Antibody design against a Pseudomonas rhodanese-like protein

The chemical problem at this site was its mixed charge. Arginines and lysines lay close to aspartates, with a histidine and a tryptophan among them, so a side chain that complemented one neighbour could repel another. The target was a rhodanese-like domain-containing protein from an unclassified Pseudomonas, and the binder was an antibody Fv. Nothing was tested at the bench; all structures and effects on binding were model predictions.

Target: MTALWSETALQLIDVRDGHDHLTLSLGGINIPWRELPQRLAETVAGVETVVYCKSGIRSLKALRAISTAVGERRCRSLTGGLDAYVAAGCQERLRRAEVGQ

Starting Fv: VH: QVQLQQSGPELEKPGASVKISCKASGYTFTDYYMNWVKQSHGKSLEWIGLIYPGNGYTSYNQKFRGKATLTVDKSSSTAYMDLLSLTSEDSAVYFCARSEDAEIPFAYWGSGTPVTVSS VL: DIELTQSPAIMSASPGEKVTMTCSASSSLLLIHWYQQKSGTSPKRWIYDDSKLASGVPGRFSGSGSGNSYSLTISSVEAEDDATYYCQQTDDSPRTFGSGTKVEIK

Structure prediction before any mutation:
């Protein structure tokens, strides 16, 4: 987990609901998983891509469910999701929307 | 421990409005979604909507737009639901329930507030 | 809206029997969740993310399925399992619940 964040050019895709992305995320592009097949043009082809969600379970299942649309792109799911990143004490990628103050 | 304490039973006439409350304790109120759920007698559970107390964000089931309004008072850690223009079809038990994200199932529920609308 | 159809609506079982109930979705889902509700009480999260047992849920409960079809199984029912069980999807808005399966222990 830590090595993913520190060395390689990676494209992150948050497949959760948009408001969840705003409240706390690992950054990257927010594309809800049902929309991802139709919105692949918003992503950079040829870059290693990591999809994530809160626990890593939904993003893994989502990636498998849309595997035909993803095709030959190098995509994988973040094991343990946002929760594991936070539990490991990592902070570098955390993004938090400011609450209207 | 997380607790969600709801206001007591309501008996109202058709056309009235009611405001029910859900007071939260045992956690940081502004960091979690508060959901509202309707359960009519003999019927399944219906999700009404959610509110995020930290910024006031709401999302409603379209069926309940114009019927229910969700608000919070951050200073008292209390969520509210207003039901407008009551009819007999609004007679139900109404629950508040906390979730961590919009897609996460509800681990904590209030005890429920019965609302009865009679002529 | 994603419709969840639970079957059967009502079932009876004797202590020690294996019971299975189903939840069918009108659209393919990533995950299903289950709640237990006893008469006069609030629902309790019971099984989440298809198969994970909530805290305090006995090991005789299990969940399975994928896509459009999901099941909750009690391997050997006990008197305390007398309740209504609801499935829920949170993949799409609005979140929806199944109509429930009432389990009566005789």
């Amino acid at each position: 987990m830590t090595a993913l964040w520190s060395e390689t050019a990676l494209q992150l895709i948050d497949v959760r609901d948009g408001h969840d992305h705003l409240t706390l995320s690992l950054g990257g592009i927010n594309i809800p998983w049902r929309e991802l097949p139709q919105r692949l043009a918003e992503t950079v082809a040829g870059v290693e891509t990591v999809v994530y969600c809160k626990s890593g379970i939904r993003s893994l299942k989502a990636l498998r469910a849309i595997s035909t649309a993803v095709g030959e792109r190098r995509c994988r799911s973040l094991t343990g999701g946002l929760d594991a990143y936070v539990a490991a004490g990592c902070q570098e990628r955390l993004r938090r929307a400011e609450v209207g103050q | 421990q997380v607790q969600l304490q709801q206001s007591g039973p309501e008996l109202e006439k058709p056309g009235a409005s009611v405001k029910i409350s859900c007071k939260a304790s045992g956690y940081t109120f502004t960091d979690y979604y508060m959901n509202w759920v309707k359960q009519s007698h003999g019927k399944s559970l219906e999700w009404i909507g959610l509110i995020y107390p930290g910024n006031g964000y709401t999302s409603y089931n379209q069926k309940f737009r114009g019927k229910a309004t969700l608000t919070v008072d951050k200073s008292s850690s209390t969520a509210y639901m207003d039901l407008l223009s009551l009819t007999s079809e609004d007679s139900a038990v109404y629950f508040c329930a906390r979730s961590e994200d919009a897609e996460i199932p509800f681990a904590y529920w209030g005890s429920g507030t019965p609302v009865t609308v009679s002529s | 809206d994603i419709e969840l159809t639970q079957s059967p609506a009502i079932m009876s079982a004797s202590p020690g029997e294996k019971v299975t109930m189903t939840c069918s979705a009108s659209s393919s889902l990533l995950l299903i969740h289950w709640y237990q509700q006893k008469s006069g009480t609030s629902p309790k999260r019971w099984i989440y993310d298809d198969s994970k047992l909530a805290s305090g849920v006995p090991g005789r409960f299990s969940g399975s399925g994928s896509g459009n079809s999901y099941s909750l199984t009690i391997s050997s029912v006990e008197a305390e399992d007398d309740a209504t069980y609801y499935c829920q999807q949170t993949d799409d808005s609005p979140r929806t619940f199944g109509s429930g399966t009432k389990v009566e222990i005789k």

H: and L: mark heavy- and light-chain residues, numbered sequentially along each chain, and unprefixed residues belong to the target. Initially, CDR-H1 and CDR-H2 surrounded His19, the acidic CDR-H3 faced Arg16, Lys54 and Arg58, and the light chain covered Trp33, Ile57 and Lys61. The starting design served as the first lead.

(1) H:Y33H/L:L29F changed a CDR-H1 tyrosine that lay against His19 and hydrogen-bonded to it and Asp20, along with a leucine that had no stable contact. Scoring suggested poorer binding than the current lead's, and no reliable pose emerged. The shorter histidine may have been unable to reach where the tyrosine hydroxyl had.

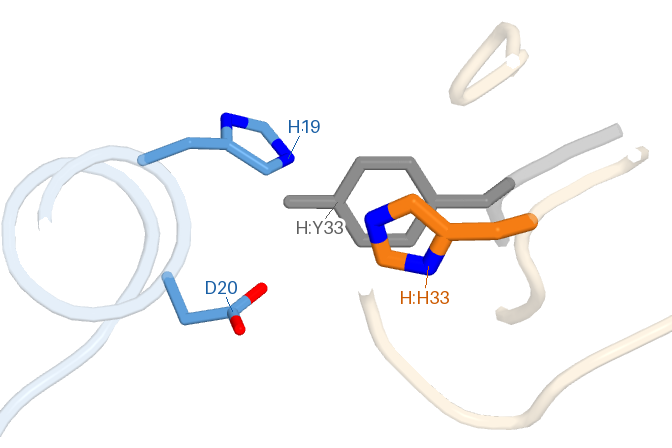
H:Y33H beside His19 and Asp20, with the old side chain gray, the new one orange and target residues blue. Only one of the repeated predictions is pictured each time, with dashes for its possible hydrogen bonds; the description keeps to bonds found in a majority of the models.

(2) H:D101N/H:A102L/L:L30I altered the aspartate paired with Arg16, the alanine against Asp17, and a leucine touching Trp33, Arg58, Lys61 and Ala62. According to the prediction, this candidate bound far worse than the current lead. It could not be placed with confidence. Losing the salt bridge or crowding Asp17 could each have been responsible.

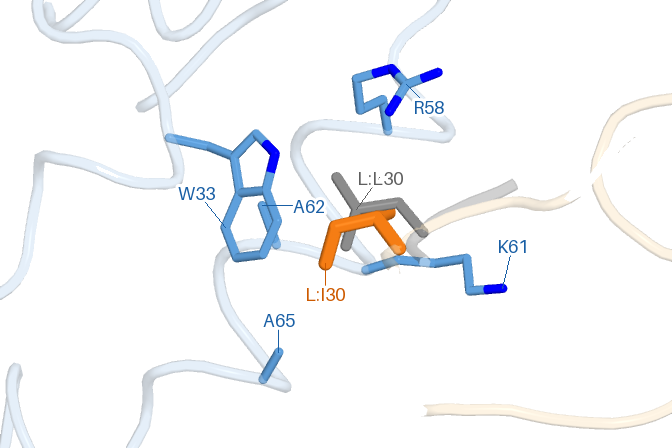
L:L30I with Trp33, Arg58, Lys61, Ala62 and Ala65.

(3) H:D101E/L:L30N/L:D91S changed the same Arg16 partner and the same CDR-L1 leucine, plus a CDR-L3 aspartate paired with Arg58. The candidate was expected to bind more avidly and became the current lead. H:Glu101 bridged both Arg16 and Arg58, L:Asn30 hydrogen-bonded to the Arg58 backbone, and L:Ser91 met Trp33 through packing and a backbone hydrogen bond. The longer glutamate plausibly took over the pairing with Arg58 that L:Asp91 had provided, although no mutation was tested alone.

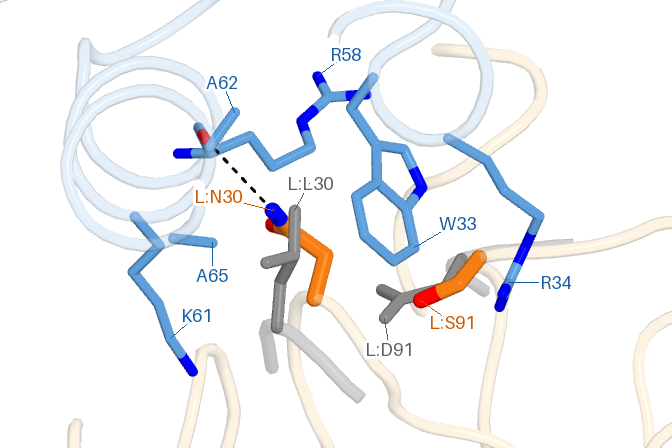
L:L30N/L:D91S with Trp33, Arg34, Arg58 and Lys61.

(4) H:Y57R/H:E103D/L:N30L replaced a tyrosine against His19, a glutamate touching Asp17 and paired with Arg58, and the asparagine beside Trp33 and Arg58. Interaction with the target was predicted to be disfavoured relative to the lead. H:Arg57 moved to Leu22, while His19 lost its hydrogen bonds to H:Tyr33 and H:Asn55 and its contact with H:Tyr52. H:Asp103 kept Arg58 but now lay near Asp20, and L:Leu30 resumed its original contacts. A loosened hold on His19 and added repulsion were both plausible costs.

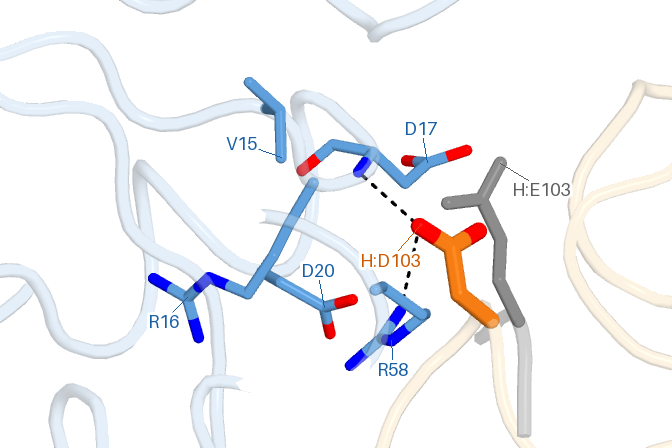
H:E103D with Arg16, Asp17, Asp20 and Arg58.

(5) H:Y33L/H:E101P/L:L29A exchanged the tyrosine bonded to His19 and Asp20, the glutamate bridging Arg16 and Arg58, and a leucine grazing Trp33. Computed binding was far worse than the lead's, with no dependable pose. Neither leucine nor proline could supply the lost polar interactions, and proline may also have distorted CDR-H3.

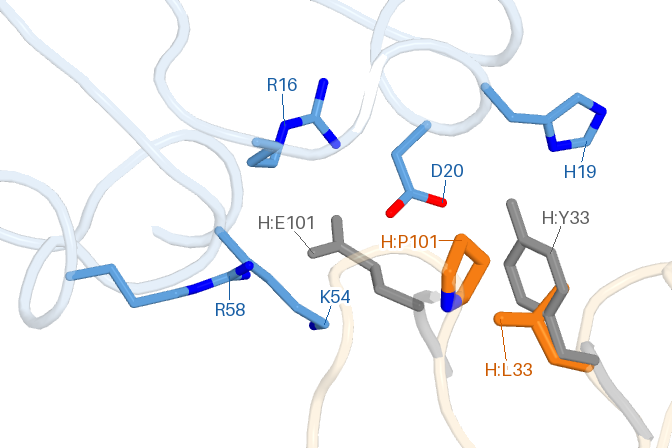
H:E101P/H:Y33L laid onto the lead's pose, with Arg16, His19, Asp20, Lys54 and Arg58.

(6) H:N55Q/L:S28A lengthened an asparagine hydrogen-bonded to His19 and trimmed a serine that made a backbone hydrogen bond with Arg34. Scoring suggested poorer binding. H:Gln55 still bonded to His19, whereas L:Ala28 lost Arg34 and only brushed Trp33. That lost bond may have mattered, or the more flexible glutamine may have been costlier to hold in place.

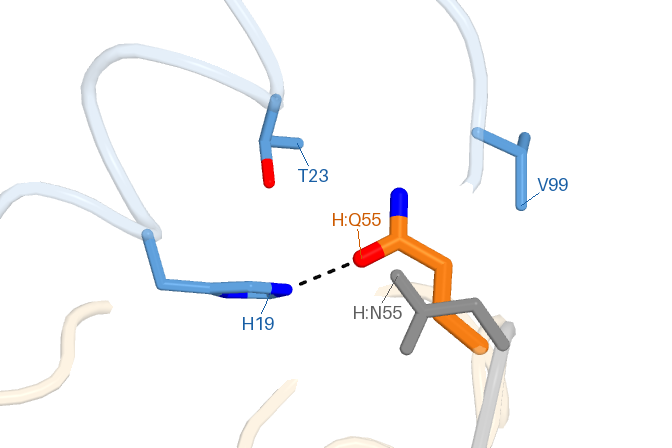
H:N55Q with His19, Thr23 and Val99.

(7) H:A102T/L:L29F/L:L31Q changed the alanine beside Asp17 and Asp20, the leucine grazing Trp33, and a leucine resting on Ile57, Arg58 and Lys61. According to the prediction, the candidate bound about as well as the lead, which was retained. H:Thr102 added a hydrogen bond to Asp20, and L:Phe29 spread over Trp33, Arg34, Lys61 and Ala65. However, L:Gln31 abandoned the leucine's partners for Trp33, and L:Asn30 lost its Trp33 contact and its bond to the Arg58 backbone. Gains and losses may have cancelled.

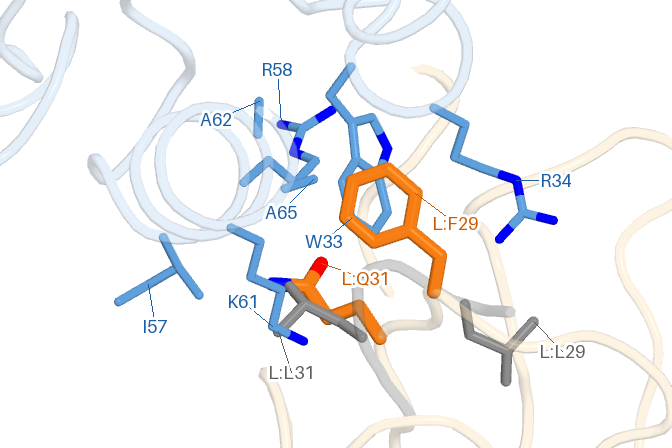
L:L29F/L:L31Q with Trp33, Arg34, Ile57, Arg58 and Lys61.

(8) H:Y57L/L:L29F replaced the CDR-H2 tyrosine against His19 and the leucine grazing Trp33. This candidate was expected to bind less avidly than the lead. L:Phe29 again made broad contact, now including Pro37, and H:Leu57 still touched His19. Yet His19 lost the same bonds and packing as in candidate 4, suggesting that the tyrosine helped organise its neighbours around the histidine.

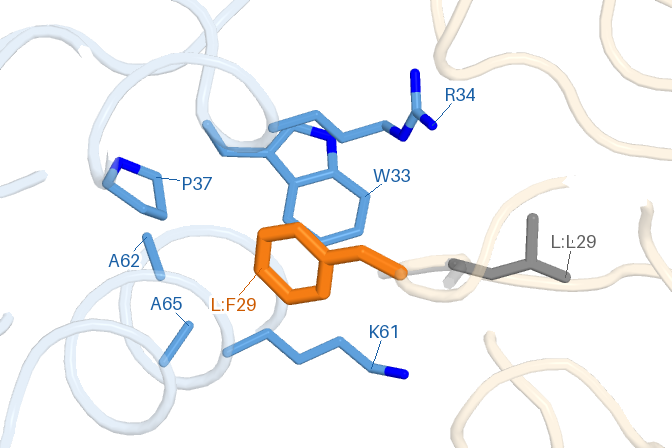
L:L29F with Trp33, Arg34, Pro37, Lys61 and Ala65.

(9) H:E103R/L:S91R put arginines in place of the glutamate paired with Arg58 and the serine against Trp33. Interaction was predicted to be strongly disfavoured, and the binding geometry was unresolved. A salt bridge had been removed and positive charge added near Arg34 and Arg58, making repulsion a likely cause.

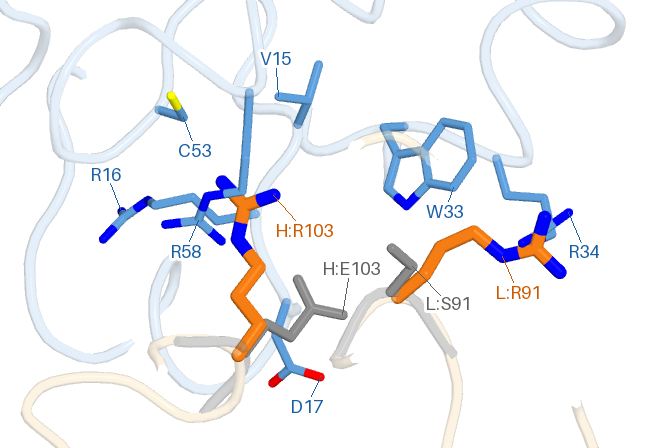
H:E103R/L:S91R laid onto the lead's pose, with Arg16, Asp17, Trp33, Arg34 and Arg58.

(10) H:Y57R/H:E103D/L:K52R revisited the tyrosine on His19 and the glutamate paired with Arg58, and also changed a lysine touching Ile57. Modelled binding was worse than the lead's. Both new arginines kept their predecessors' contacts, and L:Arg95 gained a salt bridge with Asp17. Nevertheless, the network around His19 frayed again and H:Asp103 sat near Asp20, pointing to the same liabilities as in candidate 4.

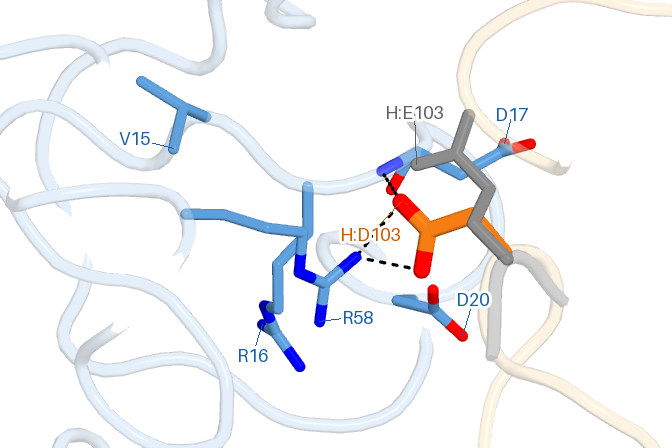
H:E103D with Arg16, Asp17, Asp20 and Arg58.

(11) H:D31S/H:F106L changed residues in CDR-H1 and CDR-H3 that had no persistent contact with the target. Scoring suggested better binding, and this candidate became the current lead. Neither new residue engaged the target. H:Glu103 gained a salt bridge with Arg34, while CDR-L1 lost some contacts with Arg34, Arg58 and Lys61. An indirect shift of the loops was possible, but the contacts did not clearly explain the gain.

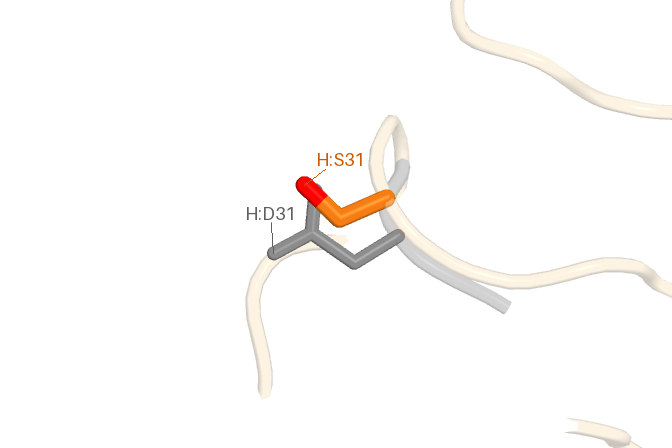
H:D31S, with no target residue close enough to be drawn.

(12) H:Y57W/L:D50R/L:S91K replaced the tyrosine on His19, the CDR-L2 aspartate paired with Lys61, and the serine on Trp33. According to the prediction, the candidate bound far worse than the lead. No trustworthy pose was found. Reversing the charge opposite Lys61 and adding a lysine near the target's arginines probably caused repulsion, although the bulkier tryptophan could also have contributed.

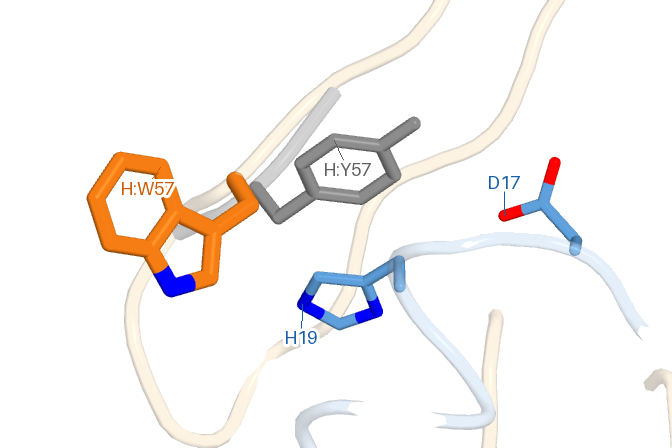
H:Y57W laid onto the lead's pose, with Asp17 and His19.

(13) H:A102T/H:I104S/L:L29V altered the alanine beside Asp17 and Asp20, an isoleucine against Lys54, and the leucine grazing Trp33. The candidate was expected to bind more avidly and became the current lead. H:Thr102 again added packing and a hydrogen bond at Asp20, while H:Ser104 and L:Val29 only skimmed Lys54 and Trp33, respectively. A small hydroxyl-bearing side chain plausibly suited the carboxylate, but threonine had also appeared in the neutral candidate 7, so the credit remained shared.

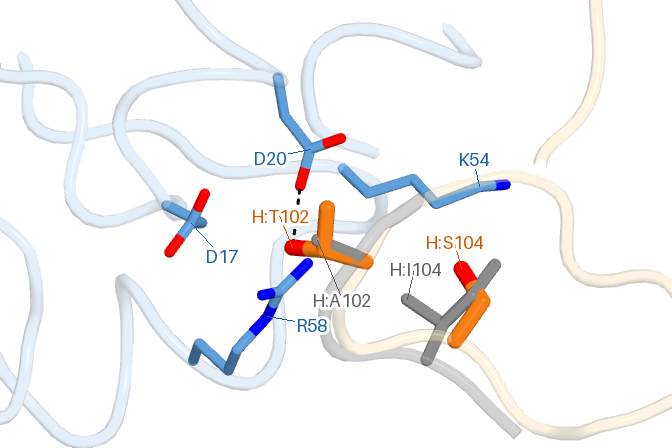
H:A102T/H:I104S with Asp17, Asp20, Lys54 and Arg58.

(14) H:E101I/H:S104E/L:D50E changed the glutamate bridging Arg16 and Arg58, the serine near Lys54, and the aspartate paired with Lys61. Interaction was predicted to be strongly disfavoured, and the complex had no convincing pose. Isoleucine could not pair with the arginines, and acid placed elsewhere apparently did not compensate.

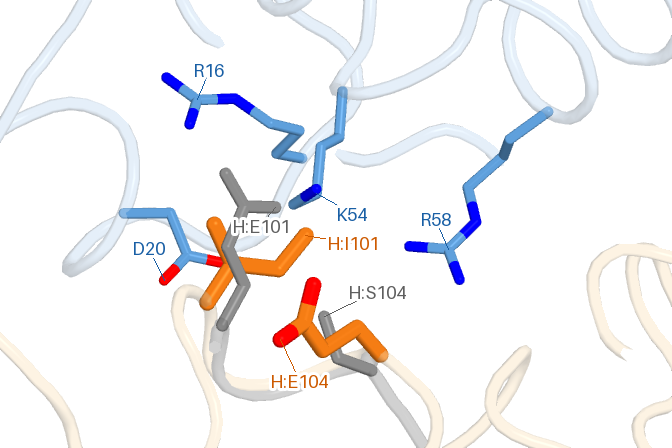
H:E101I/H:S104E with Arg16, Asp20, Lys54 and Arg58.

(15) H:Y57H/L:D50V/L:S91L replaced the tyrosine on His19, the aspartate paired with Lys61, and the serine on Trp33. Computed binding was far worse than the lead's. H:His57 still touched His19, and L:Leu91 kept Trp33 and added a backbone hydrogen bond with Arg34, but L:Val50 made no lasting contact. The missing Lys61 salt bridge was the most evident suspect.

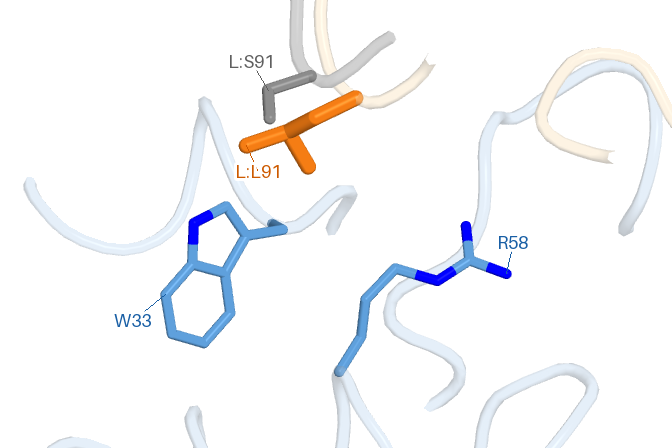
L:S91L with Trp33 and Arg58.

Candidate 13 was the best design overall, with a confidently modelled interface and far better predicted binding than the start. It carried H:D31S/H:D101E/H:A102T/H:I104S/H:F106L and L:L29V/L:L30N/L:D91S.

Final Fv: VH: QVQLQQSGPELEKPGASVKISCKASGYTFTSYYMNWVKQSHGKSLEWIGLIYPGNGYTSYNQKFRGKATLTVDKSSSTAYMDLLSLTSEDSAVYFCARSEETESPLAYWGSGTPVTVSS VL: DIELTQSPAIMSASPGEKVTMTCSASSSVNLIHWYQQKSGTSPKRWIYDDSKLASGVPGRFSGSGSGNSYSLTISSVEAEDDATYYCQQTSDSPRTFGSGTKVEIK

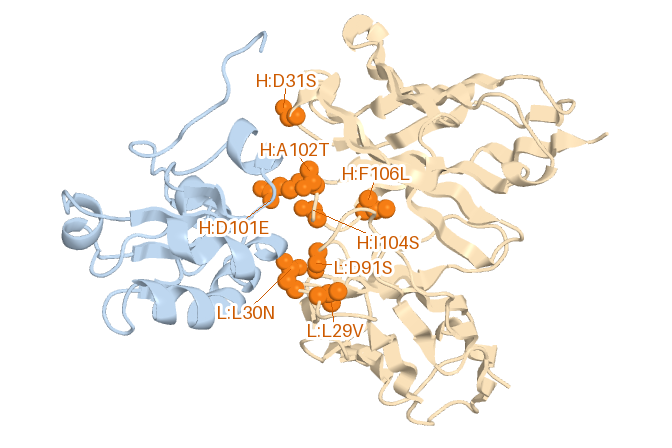
The final complex, with the target pale blue, the binder pale orange and side chains that differ from the start as orange spheres.

The predictions favoured well-placed carboxylates opposite the target's basic residues: H:Glu100 at Lys54, H:Glu101 at Arg16 and Arg58, H:Glu103 at Arg34 and Arg58, and L:Asp50 at Lys61. They also favoured enclosing His19 with H:Tyr33, H:Tyr52, H:Asn55 and H:Tyr57, combining aromatic surface with hydrogen bonding. Small polar residues fitted elsewhere, with H:Thr102 at Asp20 and L:Asn30 and L:Ser91 at Trp33, while L:Leu31 supplied nonpolar contact with Ile57.

The changes to avoid, judged from mutations made in combination, were removing the acid at H:101 or L:50, shortening or reversing it at H:103, putting positive charge at L:91, and replacing H:Tyr33 or H:Tyr57. Broader contact alone, as with L:Phe29, was no guarantee of better predicted binding.